# A nanobody against a RidA family protein

How can one protein hold a strand, a helix and the loops beside them, all at once? This site, on a RidA family protein from Acidobacteriota, offers backbone groups that need hydrogen-bond partners and nonpolar side chains scattered among charged ones. A binder must match both shape and polarity. Every complex described here is a computer model, and every outcome is a prediction rather than a measurement.

Target sequence: MTLRRITCLLLVLTFSIAANAGDRKFIVKPRSGDRKALPFSEAVLVGNTLYIAGHIGLDAKTDLPPASAEDEARLVMDGIKQTVESAGMSMDDVVSMQIFCTDLKLYDTFNAVYKIYFHGDFPARAFIGTDKLLRNGHYEVLGVAVKRSQ

Starting nanobody: EVQLVESGGGLVQPGGSLRLSCAASGRTSSLYSMAWFRQAPGQEREFVAGINLKYGYILYADSVRGRFTNSRDNSKNTLYLQMNSLRAEDTAVYYCAADRDPYSHGGDYNEETSYWGQGTLVTVSS

Predicted complex (target, then binder):
């Protein structure tokens, strides 16, 4: 095998690797007014892998958690769903989830809502107790989704 | 039928700004997403920015994040691309695209099944 053939093969391999590595897309949630972007993206799509930022459950009108922990869980999971769908994926593409919760007694309440969002196998998951979340919320959820080939 | 017409291209100096518009007409209620792509001579067409029409979420390619702003005016069925801090490498024909397929708005538009405009030329040169 000549040096020229090795160079051609390396060029092809380099092009394939570079195309995958440089292909990032940043998902930004719609904002009201002229506000500058927050110091995070709602998600980052790298090739087929979506890195989902932490979502909290706030009522859109009040910008506060609703009174019901069940309704708060729905807002969290709806936010995740909207982010995932905005990347061209579905909730069944989610492979990993981390749930931070300020009161572990809410485990069964959260699960009752959470499972409605998946129709296939559940993602890998941690459910973690924490002291406080922003806006006095009870849940913050982040995760990873992987799009299968179309 | 959906038709897309781009406008706002032109010649601008490095560091300057332009605002592109894409007017959508026809059966636009079936659209799930719209996006801007660009193609420089001898290059593959590349994704620039997109918008999910159901939720309003915006996607940006790495190369334009922080410099370009994607937005829309639902009352006029118009997608805008505000391009700031323009560079020579932004020189390209900019195309508007739209798609009905919810799985396309992650940037996976198709030349045969998606809707495409004719393009508007942006030249960044001193």
């Amino acid at each position: 095998m000549t040096l020229r053939r090795i160079t051609c093969l390396l060029l092809v391999l380099t092009f394939s690797i570079a195309a995958n590595a440089g292909d990032r897309k940043f998902i930004v949630k719609p904002r009201s007014g002229d506000r500058k972007a927050l110091p995070f993206s709602e998600a980052v799509l790298v090739g087929n892998t979506l890195y989902i930022a932490g979502h909290i459950g706030l009522d859109a009108k009040t910008d506060l958690p609703p009174a019901s922990a069940e309704d708060e869980a729905r807002l969290v999971m709806d936010g995740i769903k909207q982010t995932v769908e905005s990347a061209g994926m579905s909730m069944d593409d989610v492979v990993s989830m981390q749930i931070f919760c300020t009161d572990l007694k809410l485990y069964d309440t959260f699960n009752a809502v959470y499972k409605i969002y998946f129709h296939g196998d559940f993602p890998a998951r941690a459910f973690i107790g924490t002291d406080k979340l922003l806006r006095n919320g009870h849940y913050e959820v982040l995760g990873v989704a992987v799009k299968r080939s179309q | 039928e959906v038709q897309l017409v781009e406008s706002g291209g032109g010649l601008v100096q490095p560091g300057g700004s332009l605002r592109l518009s894409c007017a959508a007409s026809g059966r636009t209620s079936s659209l799930y997403s719209m996006a801007w792509f660009r193609q420089a001579p001898g290059q593959e067409r590349e994704f620039v920015a997109g918008i999910n029409l159901k939720y309003g979420y915006i996607l940006y390619a790495d190369s334009v994040r922080g410099r370009f702003t994607n937005s829309r005016d639902n009352s006029k069925n118009t997608l805008y691309l505000q391009m700031n801090s323009l560079r020579a490498e932004d020189t390209a024909v900019y195309y508007c695209a739209a798609d009905r397929d919810p799985y396309s708005h992650g940037g996976d538009y198709n030349e045969e099944t998606s809707y495409w405009g004719q393009g508007t030329l942006v030249t960044v040169s001193s």

Residues are numbered sequentially along each chain, not by an antibody scheme. At the start, the nanobody's CDR2 loop and neighbouring framework lie along the target strand from Arg24 to Val28. CDR2 also meets the target helix bearing Gln82, Glu85 and Ser86, while CDR3 reaches the target's Met89 and Lys147.

## Valine in place of Ser104

With valine in place of Ser104 in CDR3, predicted affinity rises over that of the starting design. The serine has no steady contact, and the valine only grazes the target's Gly88. Next door, the binder's His105 gives up a hydrogen bond to the backbone of target Ser86 and gains packing against Ala87. The branched side chain may act indirectly, by reshaping the loop. Val104 is carried forward.

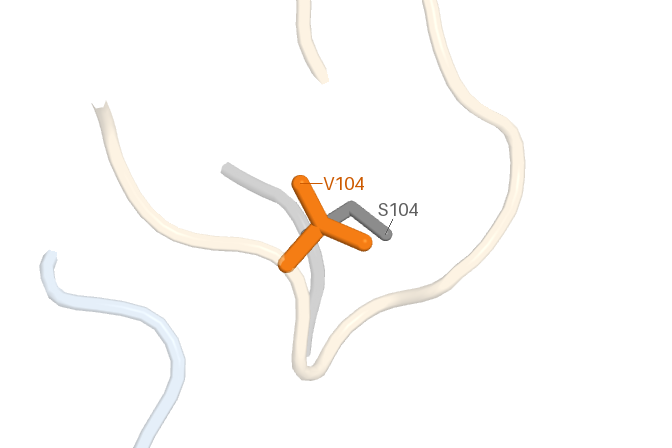
Valine in place of Ser104, with the old side chain gray and the new one orange; target residues, blue in these close-ups, are too distant to appear here. Throughout, dashed lines are the polar contacts of just the one model drawn; some don't hold up in repeat predictions, and the text doesn't count them.

## Isoleucine in place of Asn52, arginine in place of Leu59

This mutant puts isoleucine in place of Asn52 and arginine in place of Leu59, both in CDR2, and falls far behind the best design so far in the prediction. Asn52 normally rests on the target's Ser86 and Leu59 on its Ile27, but now no reliable complex emerges. A polar contact has become nonpolar and a nonpolar one charged; either could be responsible.

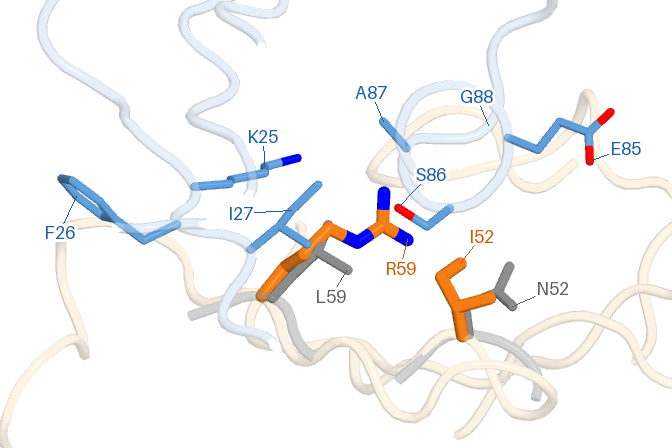
Isoleucine at 52 and arginine at 59, with target residues including Ile27 and Ser86.

## Tryptophan in place of Gly56, lysine in place of Tyr57

Tryptophan in place of Gly56, together with lysine in place of Tyr57, underperforms badly in silico and leaves the binding position uncertain. In CDR2, Gly56 just brushes the target's Pro30, while Tyr57 bridges strand and helix, packing against Ile27, Lys29, Pro30, Gln82, Thr83 and Ser86. Lysine lacks that broad ring and tryptophan may crowd the loop, but their effects cannot be separated.

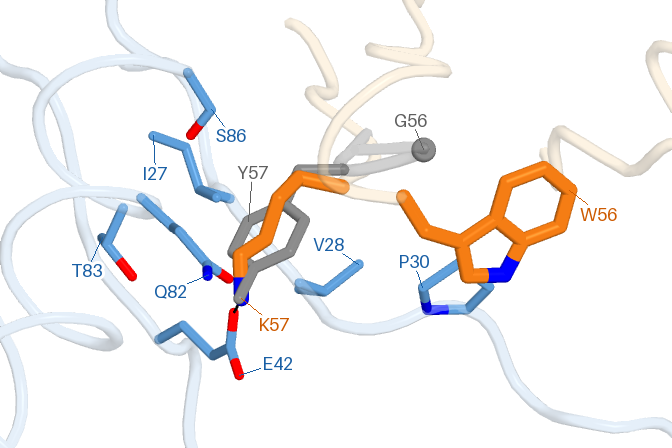
Tryptophan at 56 and lysine at 57, near target Ile27, Pro30, Gln82 and Ser86.

## Leucine in place of Ile58

Leucine in place of Ile58 leaves predicted affinity essentially unchanged. Both versions of this CDR2 residue form a backbone-to-backbone hydrogen bond with the target's Val28, which plausibly explains why the side chain's branching matters little. Ile58 stays in the best design so far.

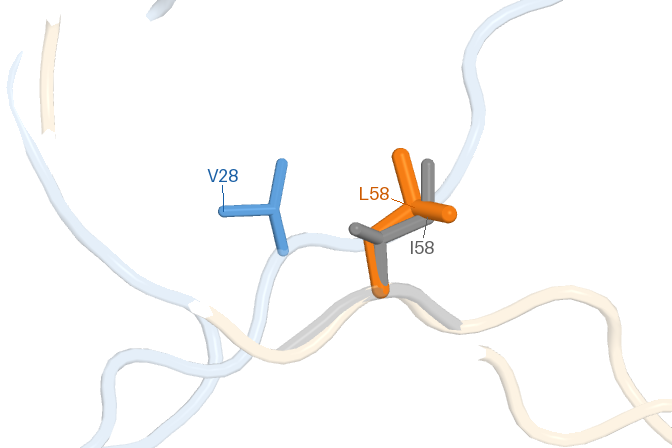
Leucine in place of Ile58, beside target Val28.

## Glutamine in place of Asp108

The modelled interaction gets weaker with glutamine in place of Asp108 in CDR3. The aspartate forms a salt bridge with the target's Lys147, whereas the neutral glutamine hydrogen-bonds to the target's Asn48. The new bond apparently does not repay the lost pairing of charges, and Asp108 is retained.

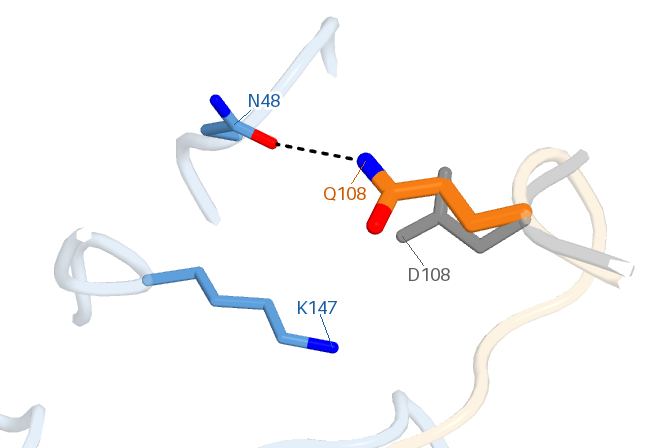
Glutamine in place of Asp108, with target Asn48 and Lys147.

## Aspartate in place of Tyr55, arginine in place of Pro102

A mutant with aspartate in place of Tyr55 and arginine in place of Pro102 is far inferior by the score, with no dependable placement on the target. Tyr55, in CDR2, ordinarily lies against the target's Gln82 and Glu85 and hydrogen-bonds to the latter. Pro102 only skims target Glu85 and Gly88, though it may stiffen CDR3. This pair alone cannot show which loss matters.

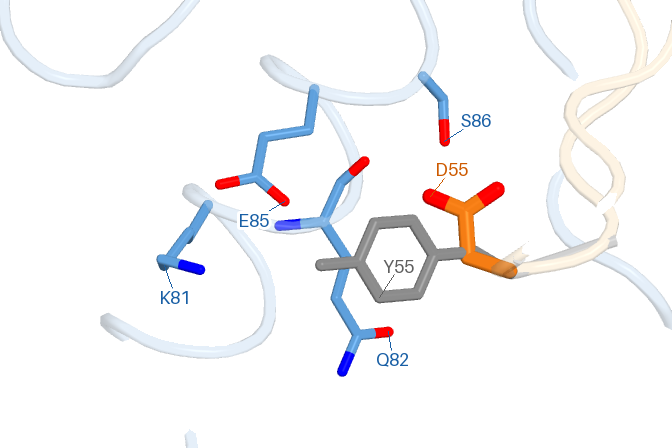
Aspartate in place of Tyr55, laid onto the earlier design's pose near target Gln82 and Glu85.

## Aspartate in place of Tyr55

With only aspartate in place of Tyr55, predicted affinity again falls steeply, and the complex remains ill defined. This mutation therefore does the damage even with Pro102 intact. It removes the ring that covers the helix and probably brings a negative charge close to the target's Glu85.

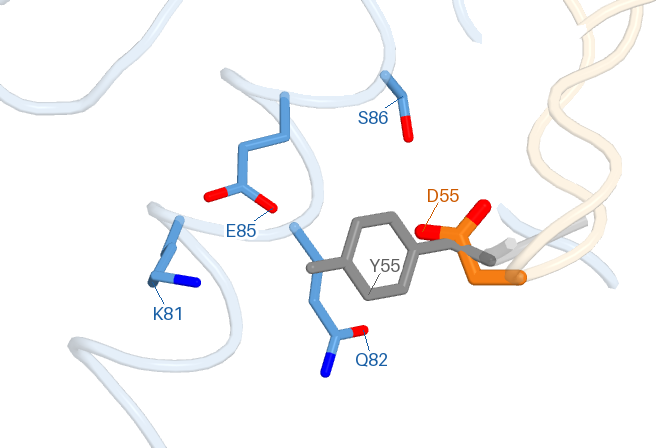
The lone aspartate mutation at 55, superimposed on the earlier pose with target Lys81, Gln82, Glu85 and Ser86.

## Glycine in place of Asn52

Glycine in place of Asn52 comes out far behind in the prediction, and the model cannot settle on a binding arrangement. Losing a small contact with the target's Ser86 hardly explains so much. The asparagine may also support the shape of CDR2, which glycine would make more flexible.

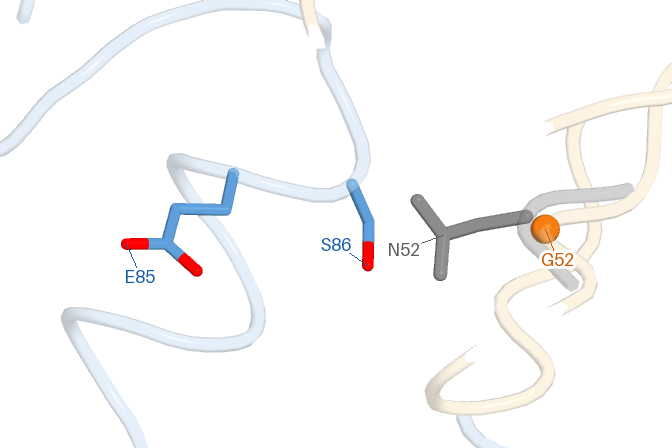
Glycine in place of Asn52, laid onto the earlier pose beside target Glu85 and Ser86.

## Phenylalanine in place of Tyr57

Phenylalanine in place of Tyr57 makes the modelled interaction much weaker. The ring keeps most of its target neighbours, losing Pro30 and gaining Glu42, so the contacts do not readily explain the drop. Only a hydroxyl has been removed, suggesting that this partly polar niche suits a ring with a polar tip.

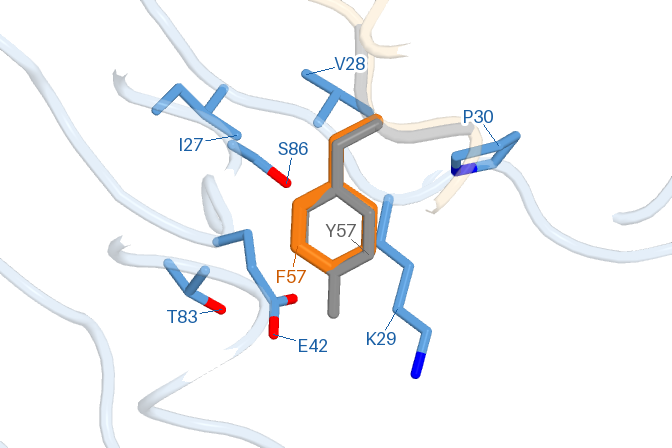
Phenylalanine in place of Tyr57, among target residues including Ile27, Pro30, Glu42 and Thr83.

## Glutamate in place of Tyr57

Given glutamate in place of Tyr57, the nanobody underperforms severely in silico and finds no convincing fit. Polarity alone is evidently insufficient. A carboxylate is costly to bury and cannot reproduce the ring's packing between the target's Ile27 and its helix.

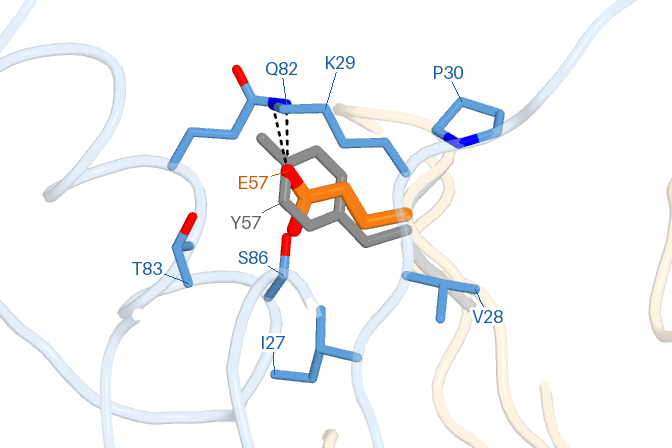
Glutamate in place of Tyr57, with target Ile27, Lys29, Gln82 and Ser86.

## Asparagine in place of Tyr55, leucine in place of Tyr103

Predicted affinity falls sharply with asparagine in place of Tyr55 and leucine in place of Tyr103, and no trustworthy complex results. The mutant loses both the ring on the target helix and the CDR3 ring on target Met89; Tyr103 also bonds through its backbone to target Lys147. Shortening residue 55 is a plausible cause, but the leucine may contribute.

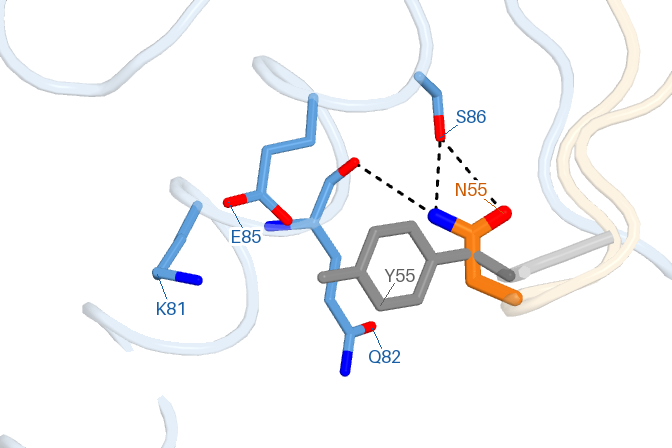
Asparagine in place of Tyr55, near target Gln82 and Glu85.

## Arginine in place of Tyr57, asparagine in place of Tyr103

The combination of arginine in place of Tyr57 and asparagine in place of Tyr103 is much inferior by the score. Arg57 forms a salt bridge with the target's Glu42, but of the tyrosine's packing partners it keeps only Ile27 and Ser86. Asn103 preserves the backbone bond to target Lys147 while losing Met89. The salt bridge and new contacts from the binder's Tyr32 and Leu59 seem unable to replace the two rings.

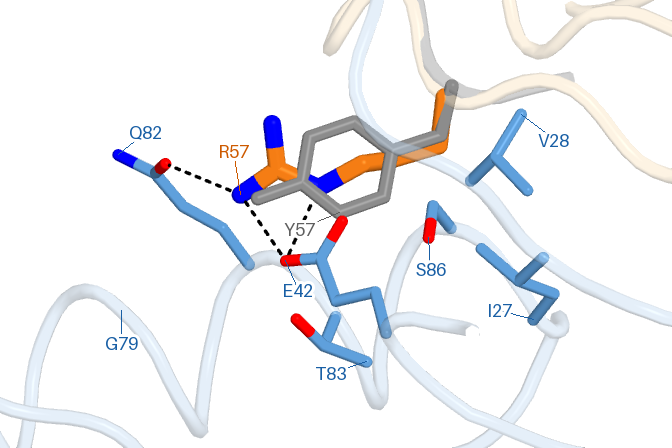
Arginine in place of Tyr57, with target residues including Ile27, Glu42 and Ser86.

## Aspartate in place of Tyr57, glycine in place of Leu59

Aspartate in place of Tyr57, paired with glycine in place of Leu59, finishes far behind in the prediction, its docking unresolved. Both original side chains cover the target's Ile27, so the mutations probably expose this nonpolar patch. Their separate costs are unknown.

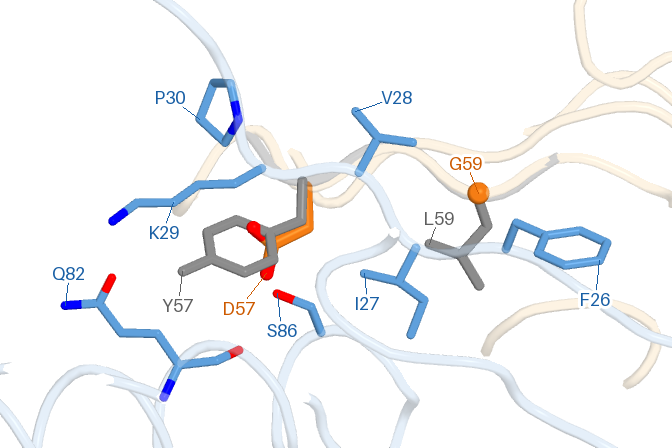
Aspartate at 57 and glycine at 59, laid onto the earlier pose near target Phe26, Ile27 and Pro30.

## Phenylalanine in place of Leu59

With phenylalanine in place of Leu59, the modelled interaction weakens. The ring keeps the contact with target Ile27 and adds Lys25, Ser86 and Ala87. Touching more need not mean fitting better: the bulkier side chain may disturb the seating of its neighbours. Leu59 remains.

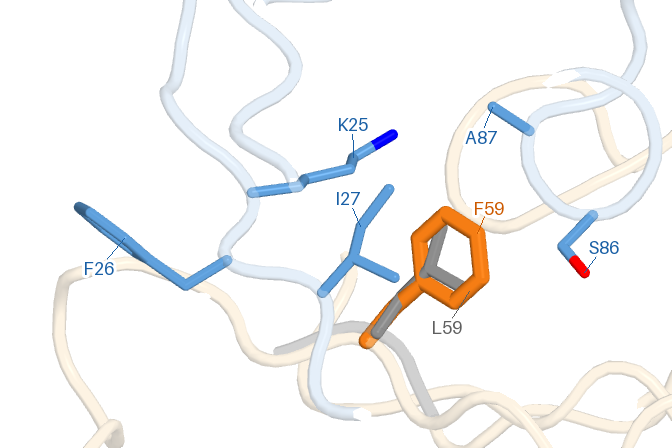
Phenylalanine in place of Leu59, among target Lys25, Ile27, Ser86 and Ala87.

## Histidine in place of Tyr32, serine in place of Gly56

The mutant carrying histidine in place of Tyr32 and serine in place of Gly56 underperforms heavily in silico, with no clear binding mode. Tyr32, in CDR1, has only glancing contact with the target's Glu85, as Gly56 has with its Pro30, so the contacts explain little. CDR2 may need glycine's backbone freedom, but neither mutation is tested alone.

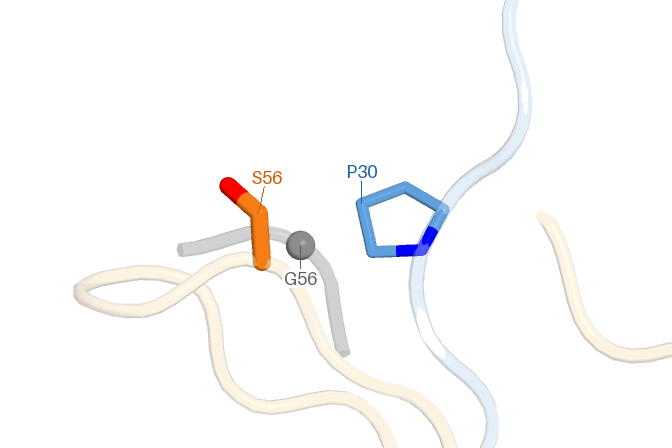
Serine in place of Gly56, superimposed on the earlier pose next to target Pro30.

## Leucine in place of Ile58, methionine in place of His105

Leucine in place of Ile58, combined with methionine in place of His105, outperforms the best design so far in silico. Leu58 keeps the backbone bond to target Val28. In CDR3, His105 packs against the target's Leu45, Ala87 and Gly88, whereas Met105 lies on Ser86, Ala87 and Gly88. New hydrogen bonds join the binder's Tyr32, Asn52 and Tyr57 to the target's Glu85 backbone, Ser86 and Gln82, respectively.

Because Leu58 alone makes no appreciable difference, methionine is the likelier source of the gain, perhaps because its flexible, nonpolar chain adapts to the end of the helix. Both mutations are carried forward.

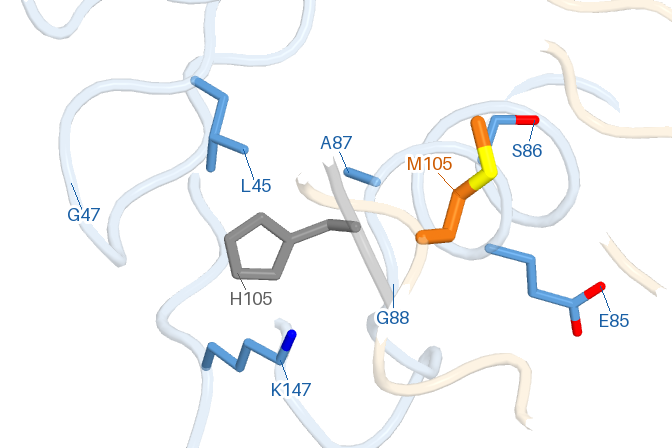
Methionine in place of His105, with target residues including Leu45, Ser86, Ala87 and Gly88.

## Histidine in place of Tyr55

Histidine in place of Tyr55 is inferior by the score to the new best design. It still packs on the target's Gln82 and hydrogen-bonds to Glu85, but no longer packs against that glutamate; the binder's Leu59 gains contact with target Phe26. The smaller ring seems to do only part of the tyrosine's job, and Tyr55 is kept.

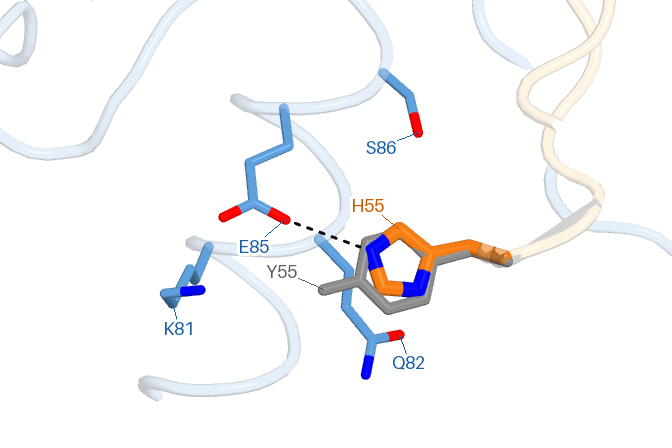
Histidine in place of Tyr55, facing target Gln82 and Glu85.

## Methionine in place of Gly106

Predicted affinity rises with methionine in place of Gly106 in CDR3. The glycine brushes the target's Lys25, Leu45, Ala87 and Gly88, while the methionine only grazes Ser86. Elsewhere, the binder's Met105 shifts from target Ser86 to Leu45, and Tyr103 gains packing on target Ser90, although Asn52 loses its hydrogen bond and Leu59 a contact with target Lys25. The benefit probably comes from repositioning the loop. Met106 is carried forward.

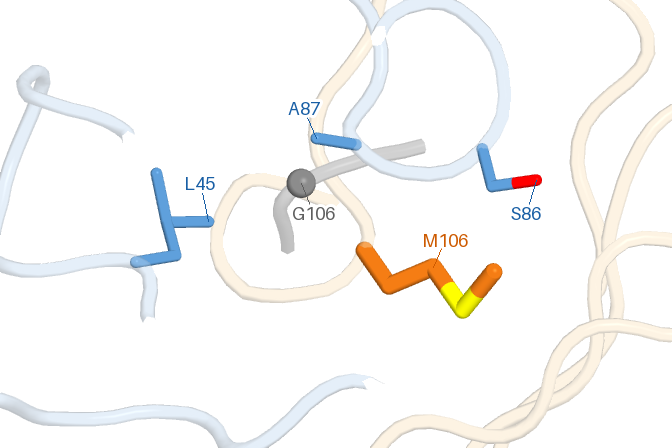
Methionine in place of Gly106, near target Leu45, Ser86 and Ala87.

## The resulting design

The best design overall carries Leu58, Val104, Met105 and Met106. It comes out far ahead of the starting nanobody in the prediction, and its interface is modelled with confidence.

Final nanobody: EVQLVESGGGLVQPGGSLRLSCAASGRTSSLYSMAWFRQAPGQEREFVAGINLKYGYLLYADSVRGRFTNSRDNSKNTLYLQMNSLRAEDTAVYYCAADRDPYVMMGDYNEETSYWGQGTLVTVSS

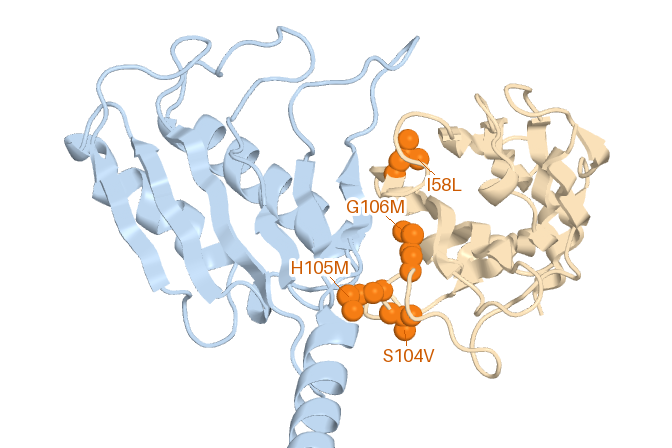
The final complex, with the target pale blue, the binder pale orange and the side chains that differ from the start as orange spheres.

## What this target wants from a binder

The predictions favor a preserved CDR2 core: Tyr57 between the target's strand and helix, Tyr55 against its Gln82 and Glu85, Asn52 at its Ser86, and a modestly sized leucine at 59 over its Ile27. Binder positions 58 and 60 pair with the strand through their backbones, and 58 accepts isoleucine or leucine. Negative charge is favored at binder position 108, opposite target Lys147. The binder's Asp62 pairs similarly with target Arg24, though it is never varied.

In CDR3, the models favor nonpolar side chains at 104 to 106, with Met105 on the target's Leu45 and its neighbours apparently shaping the loop. Tyr32, Gly56, Pro102 and Tyr103 of the binder are changed only in pairs, so keeping them is a precaution. The predictions argue against charged or smaller replacements for the CDR2 tyrosines, removing the hydroxyl at 57, glycine at 52 and a bulky ring at 59.